# Substitutions in a minibinder against an Asanoa GNAT acetyltransferase

The target was a GNAT family acetyltransferase from Asanoa, or possibly one domain of it. Its site comprised an exposed strand and the helices and loops around it. The 79-residue binder paired a strand with that target strand and laid its first helix alongside. All structures and binding outcomes here came from computational prediction, not from measurement.

Target sequence: MLALSDVLGGERAAFYRRRMKHQGTVRTAWEGNDLVGVVYVTWEPALEASVRENLPGVPLVHKLHVVPQCRGRGWGAELVRDAENLEEVQLAGTLAAGVDLDNEAAVGFWERLGYREWEYGVVETVKELDKPDGTLEIVPDKCRIFSKVFDSASRA

Starting binder: MDFDFDELLEIMRKLAEVADNGSEEKFRKLFEELAEYLKEVSTGYFQVSVIGPKYKFVVRYDNENGEPGAAVEERRRPR

A model of the two together, with the target as the first chain:
């Protein structure tokens, strides 16, 4: 029997497996018996120095994904809004996400949800690659940062 | 006890199915199963959520403070 995590693809599934014992949260979306979307939110300090300096204590969204056959149904927005309602996000007053440099569709998605690209430009980051021999390779990557500020008093 | 992400997802799958169609009793039983699993495998503070067509629920366990908890809320129906 195929594992439920297989719909996420190997790299994304491995990312989630590594995070299940860290300080964070896995948010999942389902249609009946089908996993249709996931997102990981962490309140651990960012790996990237510029993110730690400019968004101190701000929770970070990672690996938001909606399976291709279920896109266009609002699941991505539901996952983000669920993340926005987290106590940790409400207390911080801000939520941020990294977006791949060439991913204009993701930019549009985040902007429609009220996120704005931060003023500090492109960030040097890393990507986790799961090698066939079971080892993890960390390679250089870049991203754009989008964030949204909330009025914590209005969130209930 | 070793953490198994696919085992976690299977419990969450059952909860998603029952949250839309099942009785409160079935939901509560599966919720307790998820909470016990998190208690056995969590090494710190961690939350999971299940968002289905009809309901959303969150389970968290905080080994540091020993405060397991849950929230269940009804989503608006799909348009």
């Amino acid at each position: 029997m195929l594992a439920l995590s297989d719909v996420l693809g190997g790299e994304r599934a491995a990312f989630y497996r590594r995070r299940m014992k860290h300080q964070g949260t896995v948010r999942t979306a389902w249609e009946g018996n089908d996993l249709v979307g996931v997102v990981y939110v962490t309140w651990e300090p960012a790996l990237e120095a510029s993110v730690r300096e400019n968004l101190p204590g701000v929770p970070l969204v990672h690996k938001l994904h909606v399976v291709p056959q279920c896109r266009g149904r609002g699941w991505g927005a539901e996952l983000v809004r669920d993340a926005e309602n987290l106590e940790e996000v409400q207390l911080a007053g801000t939520l941020a996400a990294g977006v791949d440099l060439d991913n204009e569709a993701a930019v549009g998605f985040w902007e429609r949800l009220g996120y704005r690209e931060w003023e500090y430009g492109v960030v040097e980051t890393v990507k986790e690659l799961d090698k066939p021999d079971g080892t993890l390779e960390i390679v250089p990557d870049k991203c754009r940062i989008f964030s949204k500020v909330f009025d914590s008093a209005s969130r209930a | 006890m070793d953490f198994d992400f696919d085992e976690l997802l299977e419990i969450m799958r059952k909860l998603a199915e029952v949250a839309d169609n099942g009785s409160e009793e079935k939901f509560r039983k599966l919720f307790e199963e998820l909470a016990e699993y998190l208690k056995e495998v969590s090494t710190g503070y961690f939350q999971v959520s299940v968002i289905g067509p009809k309901y959303k629920f969150v389970v968290r366990y905080d080994n540091e403070n020993g405060e397991p908890g849950a929230a269940v809320e009804e989503r608006r129906r799909p348009r």

Each mutant was made from the running best, initially the starting binder, and compared with it. Substitutions always refer to the binder.

## D6E+L9M+G52D+R75E

In the first helix, D6 hydrogen-bonded to target S5, and L9 packed against target L4, S5, W30 and L35. Among loop residues, G52 grazed target W30 and W75, while R75 formed a salt bridge with target E78.

The mutant ranked far worse and could not be placed reliably. Added negative charge or disturbed helix packing might have been responsible, but the effects could not be separated.

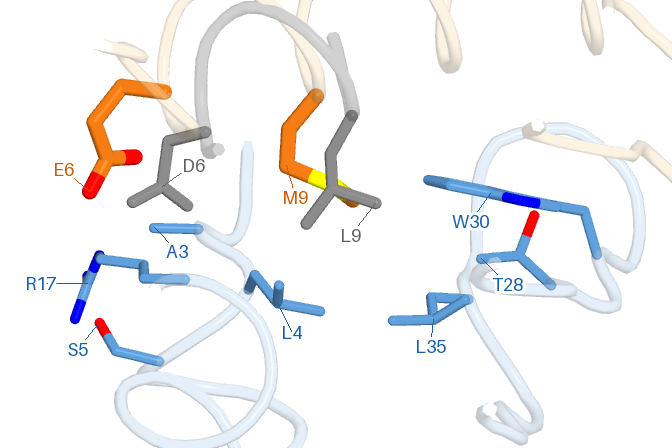
L9M and D6E near target L4, S5, W30 and L35, with old side chains gray, new ones orange and target residues blue. In every panel, a dashed line is a polar contact in that particular model; the text follows the consensus of the predictions, so the two can differ.

## T43F+V48I

Loop residue T43 barely reached target K21, and strand residue V48 lightly touched target T25, V26 and R27.

Predicted affinity was far lower, with no dependable pose. Both substitutions added bulk, and this pair alone could not show which mattered.

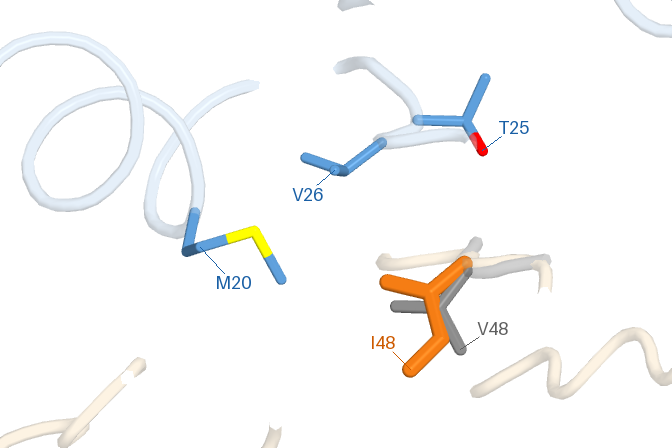
V48I beside target M20, T25 and V26.

## M12K+S49K

M12, in the first helix, rested on target T28 and W30. S49 paired its backbone with target V26 and T28 and hydrogen-bonded to target R27 and D82.

The model gave no trustworthy complex and ranked the mutant far worse. Lysine could have been costly at either place, bringing charge onto a hydrophobic patch or close to target R27.

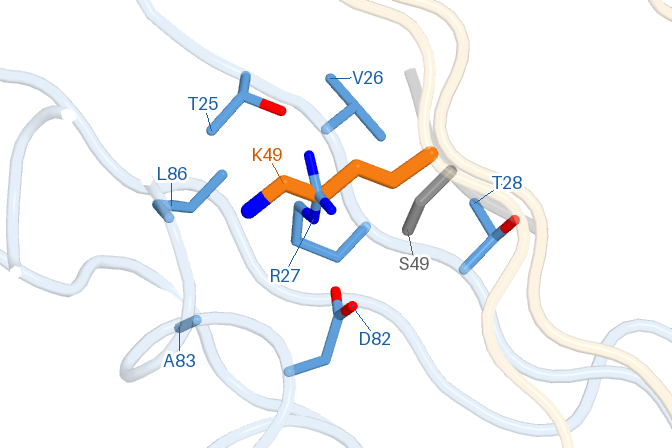
S49K overlaid on the earlier design's pose, near target R27, T28 and D82.

## F46I+K56E

F46, on the first strand, packed against target M20, G24, T25 and V26. K56, on the second, formed a salt bridge with target D82.

This mutant was predicted to bind worse. I46 reached only target M20, and E56 put a negative charge near target D82. Either lost packing or repulsion could have explained the drop.

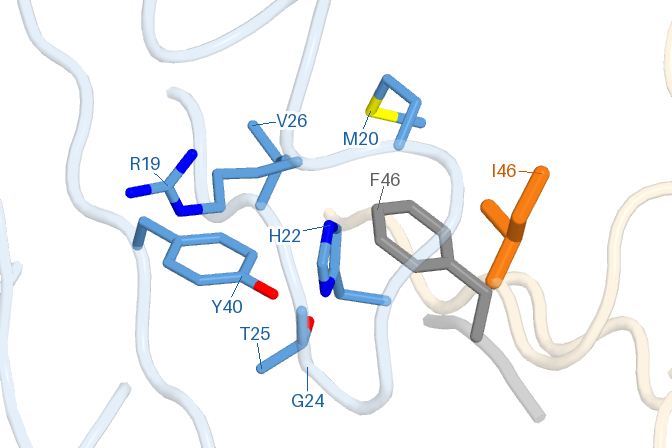
F46I among target M20, G24, T25 and V26.

## F5M

F5, in the first helix, sat against target S5, L8, Y16, R17 and M20.

This one substitution made predicted affinity far lower and left the pose uncertain. Methionine is also hydrophobic, so the pocket probably needed the broad, rigid shape of the ring.

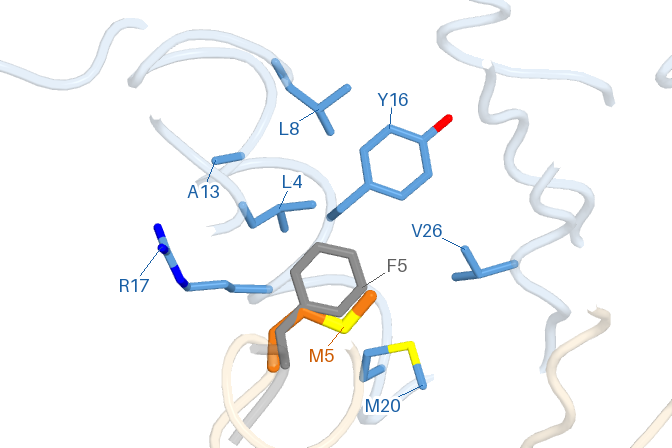
F5M with target L8, Y16, R17 and M20.

## V50Q

V50, on the first strand, packed against target W30.

The mutant ranked worse. Q50 still touched the tryptophan, but the binder's helix lost contacts from M12 to target T28, R13 to target N33 and A16 to target W30. A longer, polar side chain may have unsettled the packing between helix and strand.

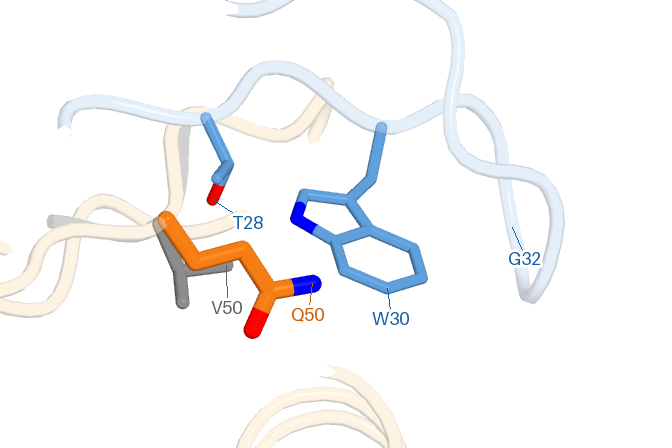
V50Q next to target T28 and W30.

## S49A

Besides pairing with the target strand, S49 hydrogen-bonded to target R27 and D82.

Predicted affinity was about the same, and the starting binder remained the running best. A49 kept the backbone pairing and the packing on target R27, which suggested that the hydroxyl's bonds added little.

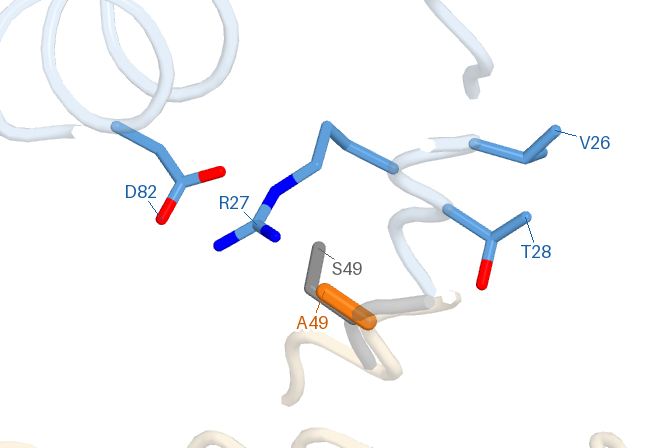
S49A with target V26, R27, T28 and D82.

## F5M+L8R+L9I+I51P

F5 and L8 both touched target M20, and L9 lay against target L4, S5, W30 and L35. I51 made backbone hydrogen bonds with target T28 and W30 and packed on target A29, L79 and D82.

The combination ranked far worse, without a reliable pose. F5M alone had done as much, so the others could not be judged, although proline lacks the backbone NH used in strand pairing.

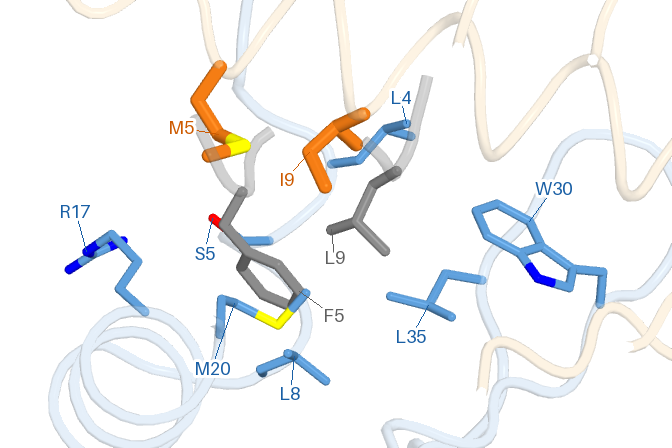
F5M and L9I overlaid on the earlier design's pose, near target L4, M20, W30 and L35.

## V41N+S49A

V41, in the second helix, hydrogen-bonded through its backbone to target K21. S49 lay in the paired strand, bonded to target R27 and D82.

The pair was predicted to bind better and became the running best. A49 kept the strand pairing, while N41 only brushed target M20. Since S49A alone had been neutral, the gain likely came from V41N or the combination, though the contacts did not explain it.

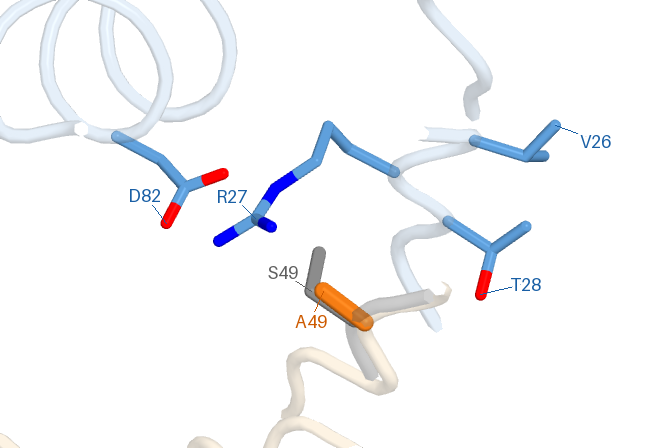
S49A beside target R27, T28 and D82.

## M1D+Q47H+P53R+R77P

M1 and R77 had no stable target contacts, and loop residue P53 grazed target W30 and W75. Q47 paired with the target strand and hydrogen-bonded to target R27 and E88.

Predicted affinity was higher, and all four substitutions were carried forward. H47 kept the pairing, hydrogen-bonded to target T25 and R27, and packed on target W43. R53 formed a salt bridge with target E31, bonded to the backbone of target R73 and lay against target W75. D1 barely touched target K21, and P77 made no lasting contact. H47 and R53 were plausible contributors, but neither was tested alone.

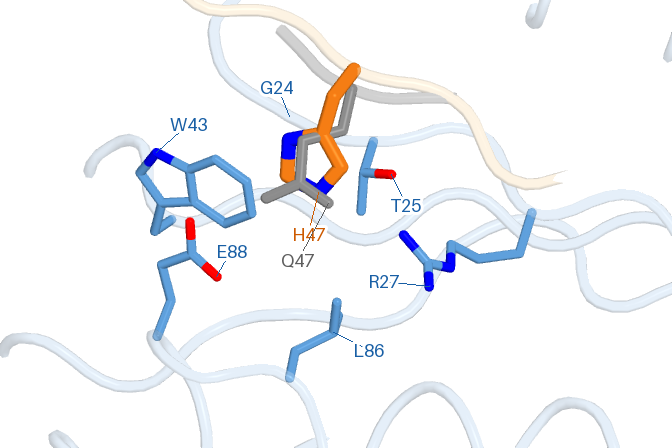
Q47H near target T25, R27, W43 and E88.

## V48I

V48 made only slight contact with target T25 and V26.

The mutant ranked far worse, even though I48 packed on target V26. Binder Y45 lost its backbone bond to target G24, and D6 and L9 lost packing on target A3 and S5, respectively. The extra methyl group may have shifted the strand and helix, which could also account for the T43F+V48I result.

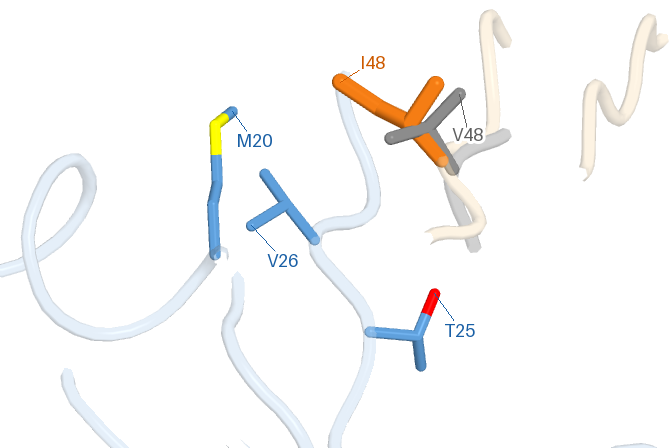
V48I with target M20, T25 and V26.

## R75H

R75 reached from a loop to form a salt bridge with target E78.

The ranking hardly moved, so the running best was kept. H75 had no persistent target contact, implying that this salt bridge contributed little.

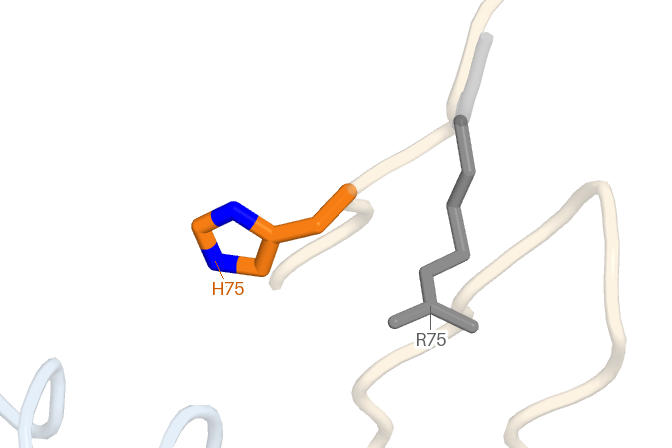
R75H with the old binder overlaid on the new pose and no target residue near enough to draw.

## A49V

A49 paired with target V26 and T28 and packed against target R27.

With valine, the binder was predicted to bind far worse. Those contacts persisted, while binder R53 lost its bond to target R73. The contacts explained little of so large a drop, but since serine and alanine were both tolerated, a branched side chain was probably too bulky here.

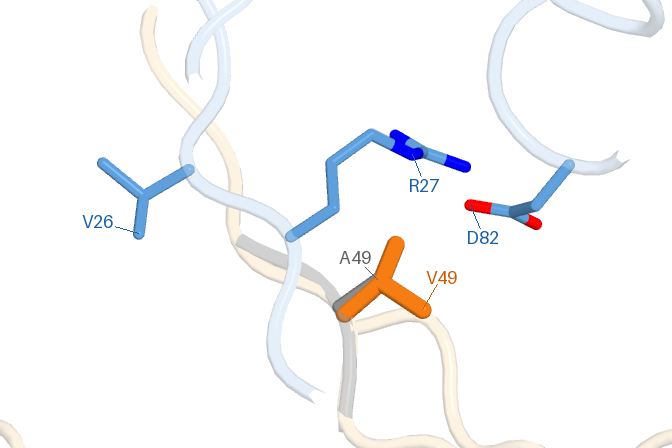
A49V near target V26, R27 and D82.

## T43F

T43, in the loop before the first strand, skimmed target M20 and K21.

The mutant ranked better and became the running best. F43 packed on both residues, while binder F3 gained packing on target K21 and a backbone bond to target R17. The ring likely covered the methionine and the lysine's hydrocarbon stem, outweighing a few contacts lost elsewhere. This again pointed to V48I as the problem in the earlier pair, although the background had changed.

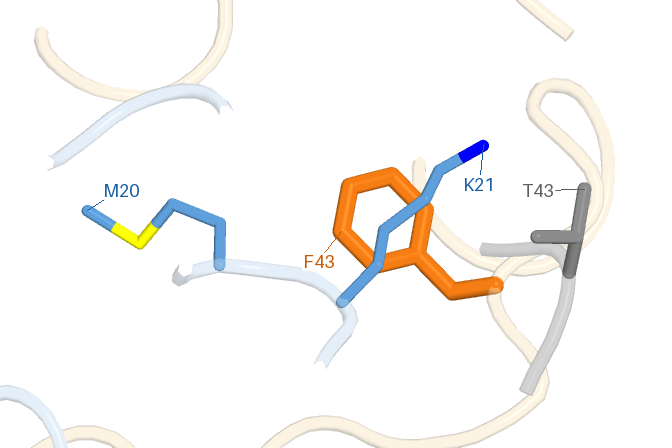
T43F near target M20 and K21, with the old binder overlaid on the new pose.

## D2N

D2, near the binder's N-terminus, formed a salt bridge with target R17.

Predicted affinity was essentially unchanged, and the substitution was not kept. N2 scarcely touched the arginine, so this charge pair, probably exposed to water, seemed dispensable.

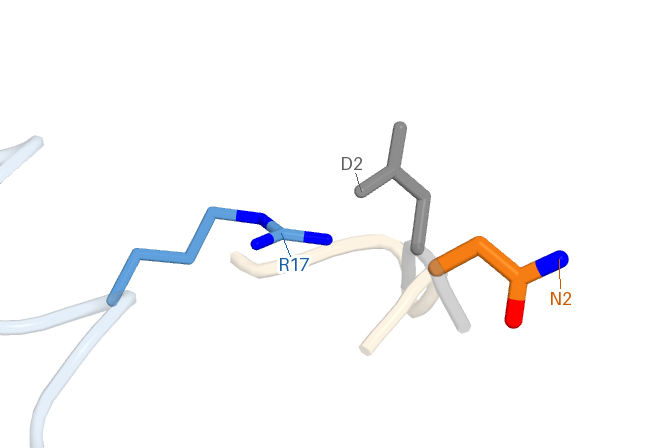
D2N beside target R17.

## Y45L

Y45, on the first strand, packed against target H22, Q23 and G24 and hydrogen-bonded to the backbone of that glycine.

Predicted affinity was lower. L45 made a backbone bond with target G24 but packed only on target Q23, and binder F3 and F5 also lost contacts. Tyrosine's larger, hydrogen-bonding side chain probably fitted this target loop better.

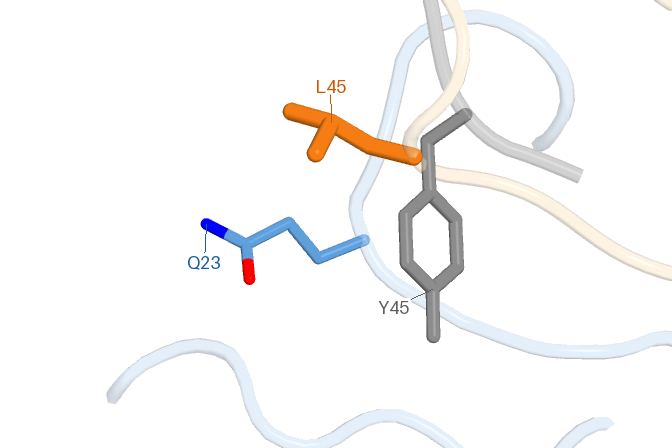
Y45L near target Q23, with the old binder overlaid on the new pose.

## V50I

V50 lay against target W30.

The mutant ranked about level with the running best and was not adopted. I50 kept the same contact. Together with V50Q, this suggested that hydrophobic character mattered more here than exact size.

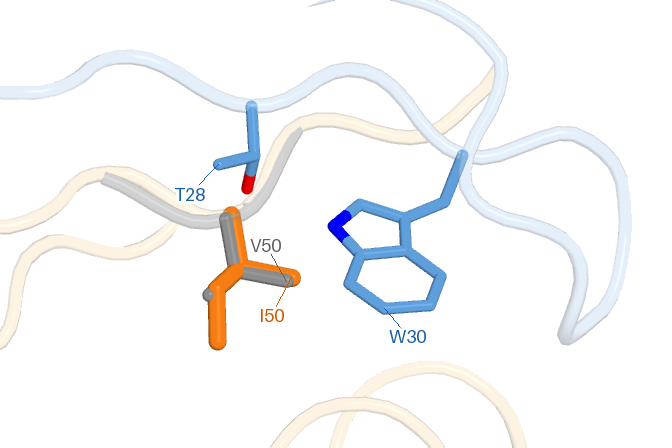
V50I next to target T28 and W30.

## The overall best design

The best design carried M1D+V41N+T43F+Q47H+S49A+P53R+R77P. It ranked far better than the starting binder, and its interface was predicted with confidence.

Final binder: DDFDFDELLEIMRKLAEVADNGSEEKFRKLFEELAEYLKENSFGYFHVAVIGRKYKFVVRYDNENGEPGAAVEERRPPR

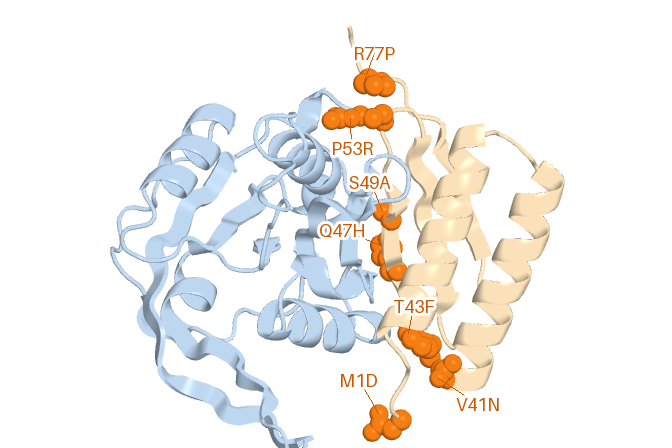
The whole final complex, with the target pale blue, the binder pale orange and side chains that differ from the start as orange spheres.

## What this target wants from a binder

The predictions favored a binder strand, through positions 47, 49 and 51, paired with the target backbone from V26 to W30. Size mattered along it: valine was preferred to isoleucine at 48, and alanine or serine to valine at 49. Position 50 accepted valine or isoleucine against target W30, but fared worse with glutamine.

Aromatic side chains were favored around target M20 and the following loop: phenylalanine at binder positions 5 and 43, and tyrosine at 45. Binder F46 and K56 were worth keeping, though they were only changed together. Likewise, N41, H47 and R53 were supported only as parts of combinations. Binder L9 and M12 supplied hydrophobic packing near target L4 and W30, respectively, but were never changed alone.

The modelled salt bridges from binder positions 2 and 75 mattered little. The predictions argued most clearly against replacing the rings at 5 and 45 with aliphatic side chains and against adding bulk at 48 or 49.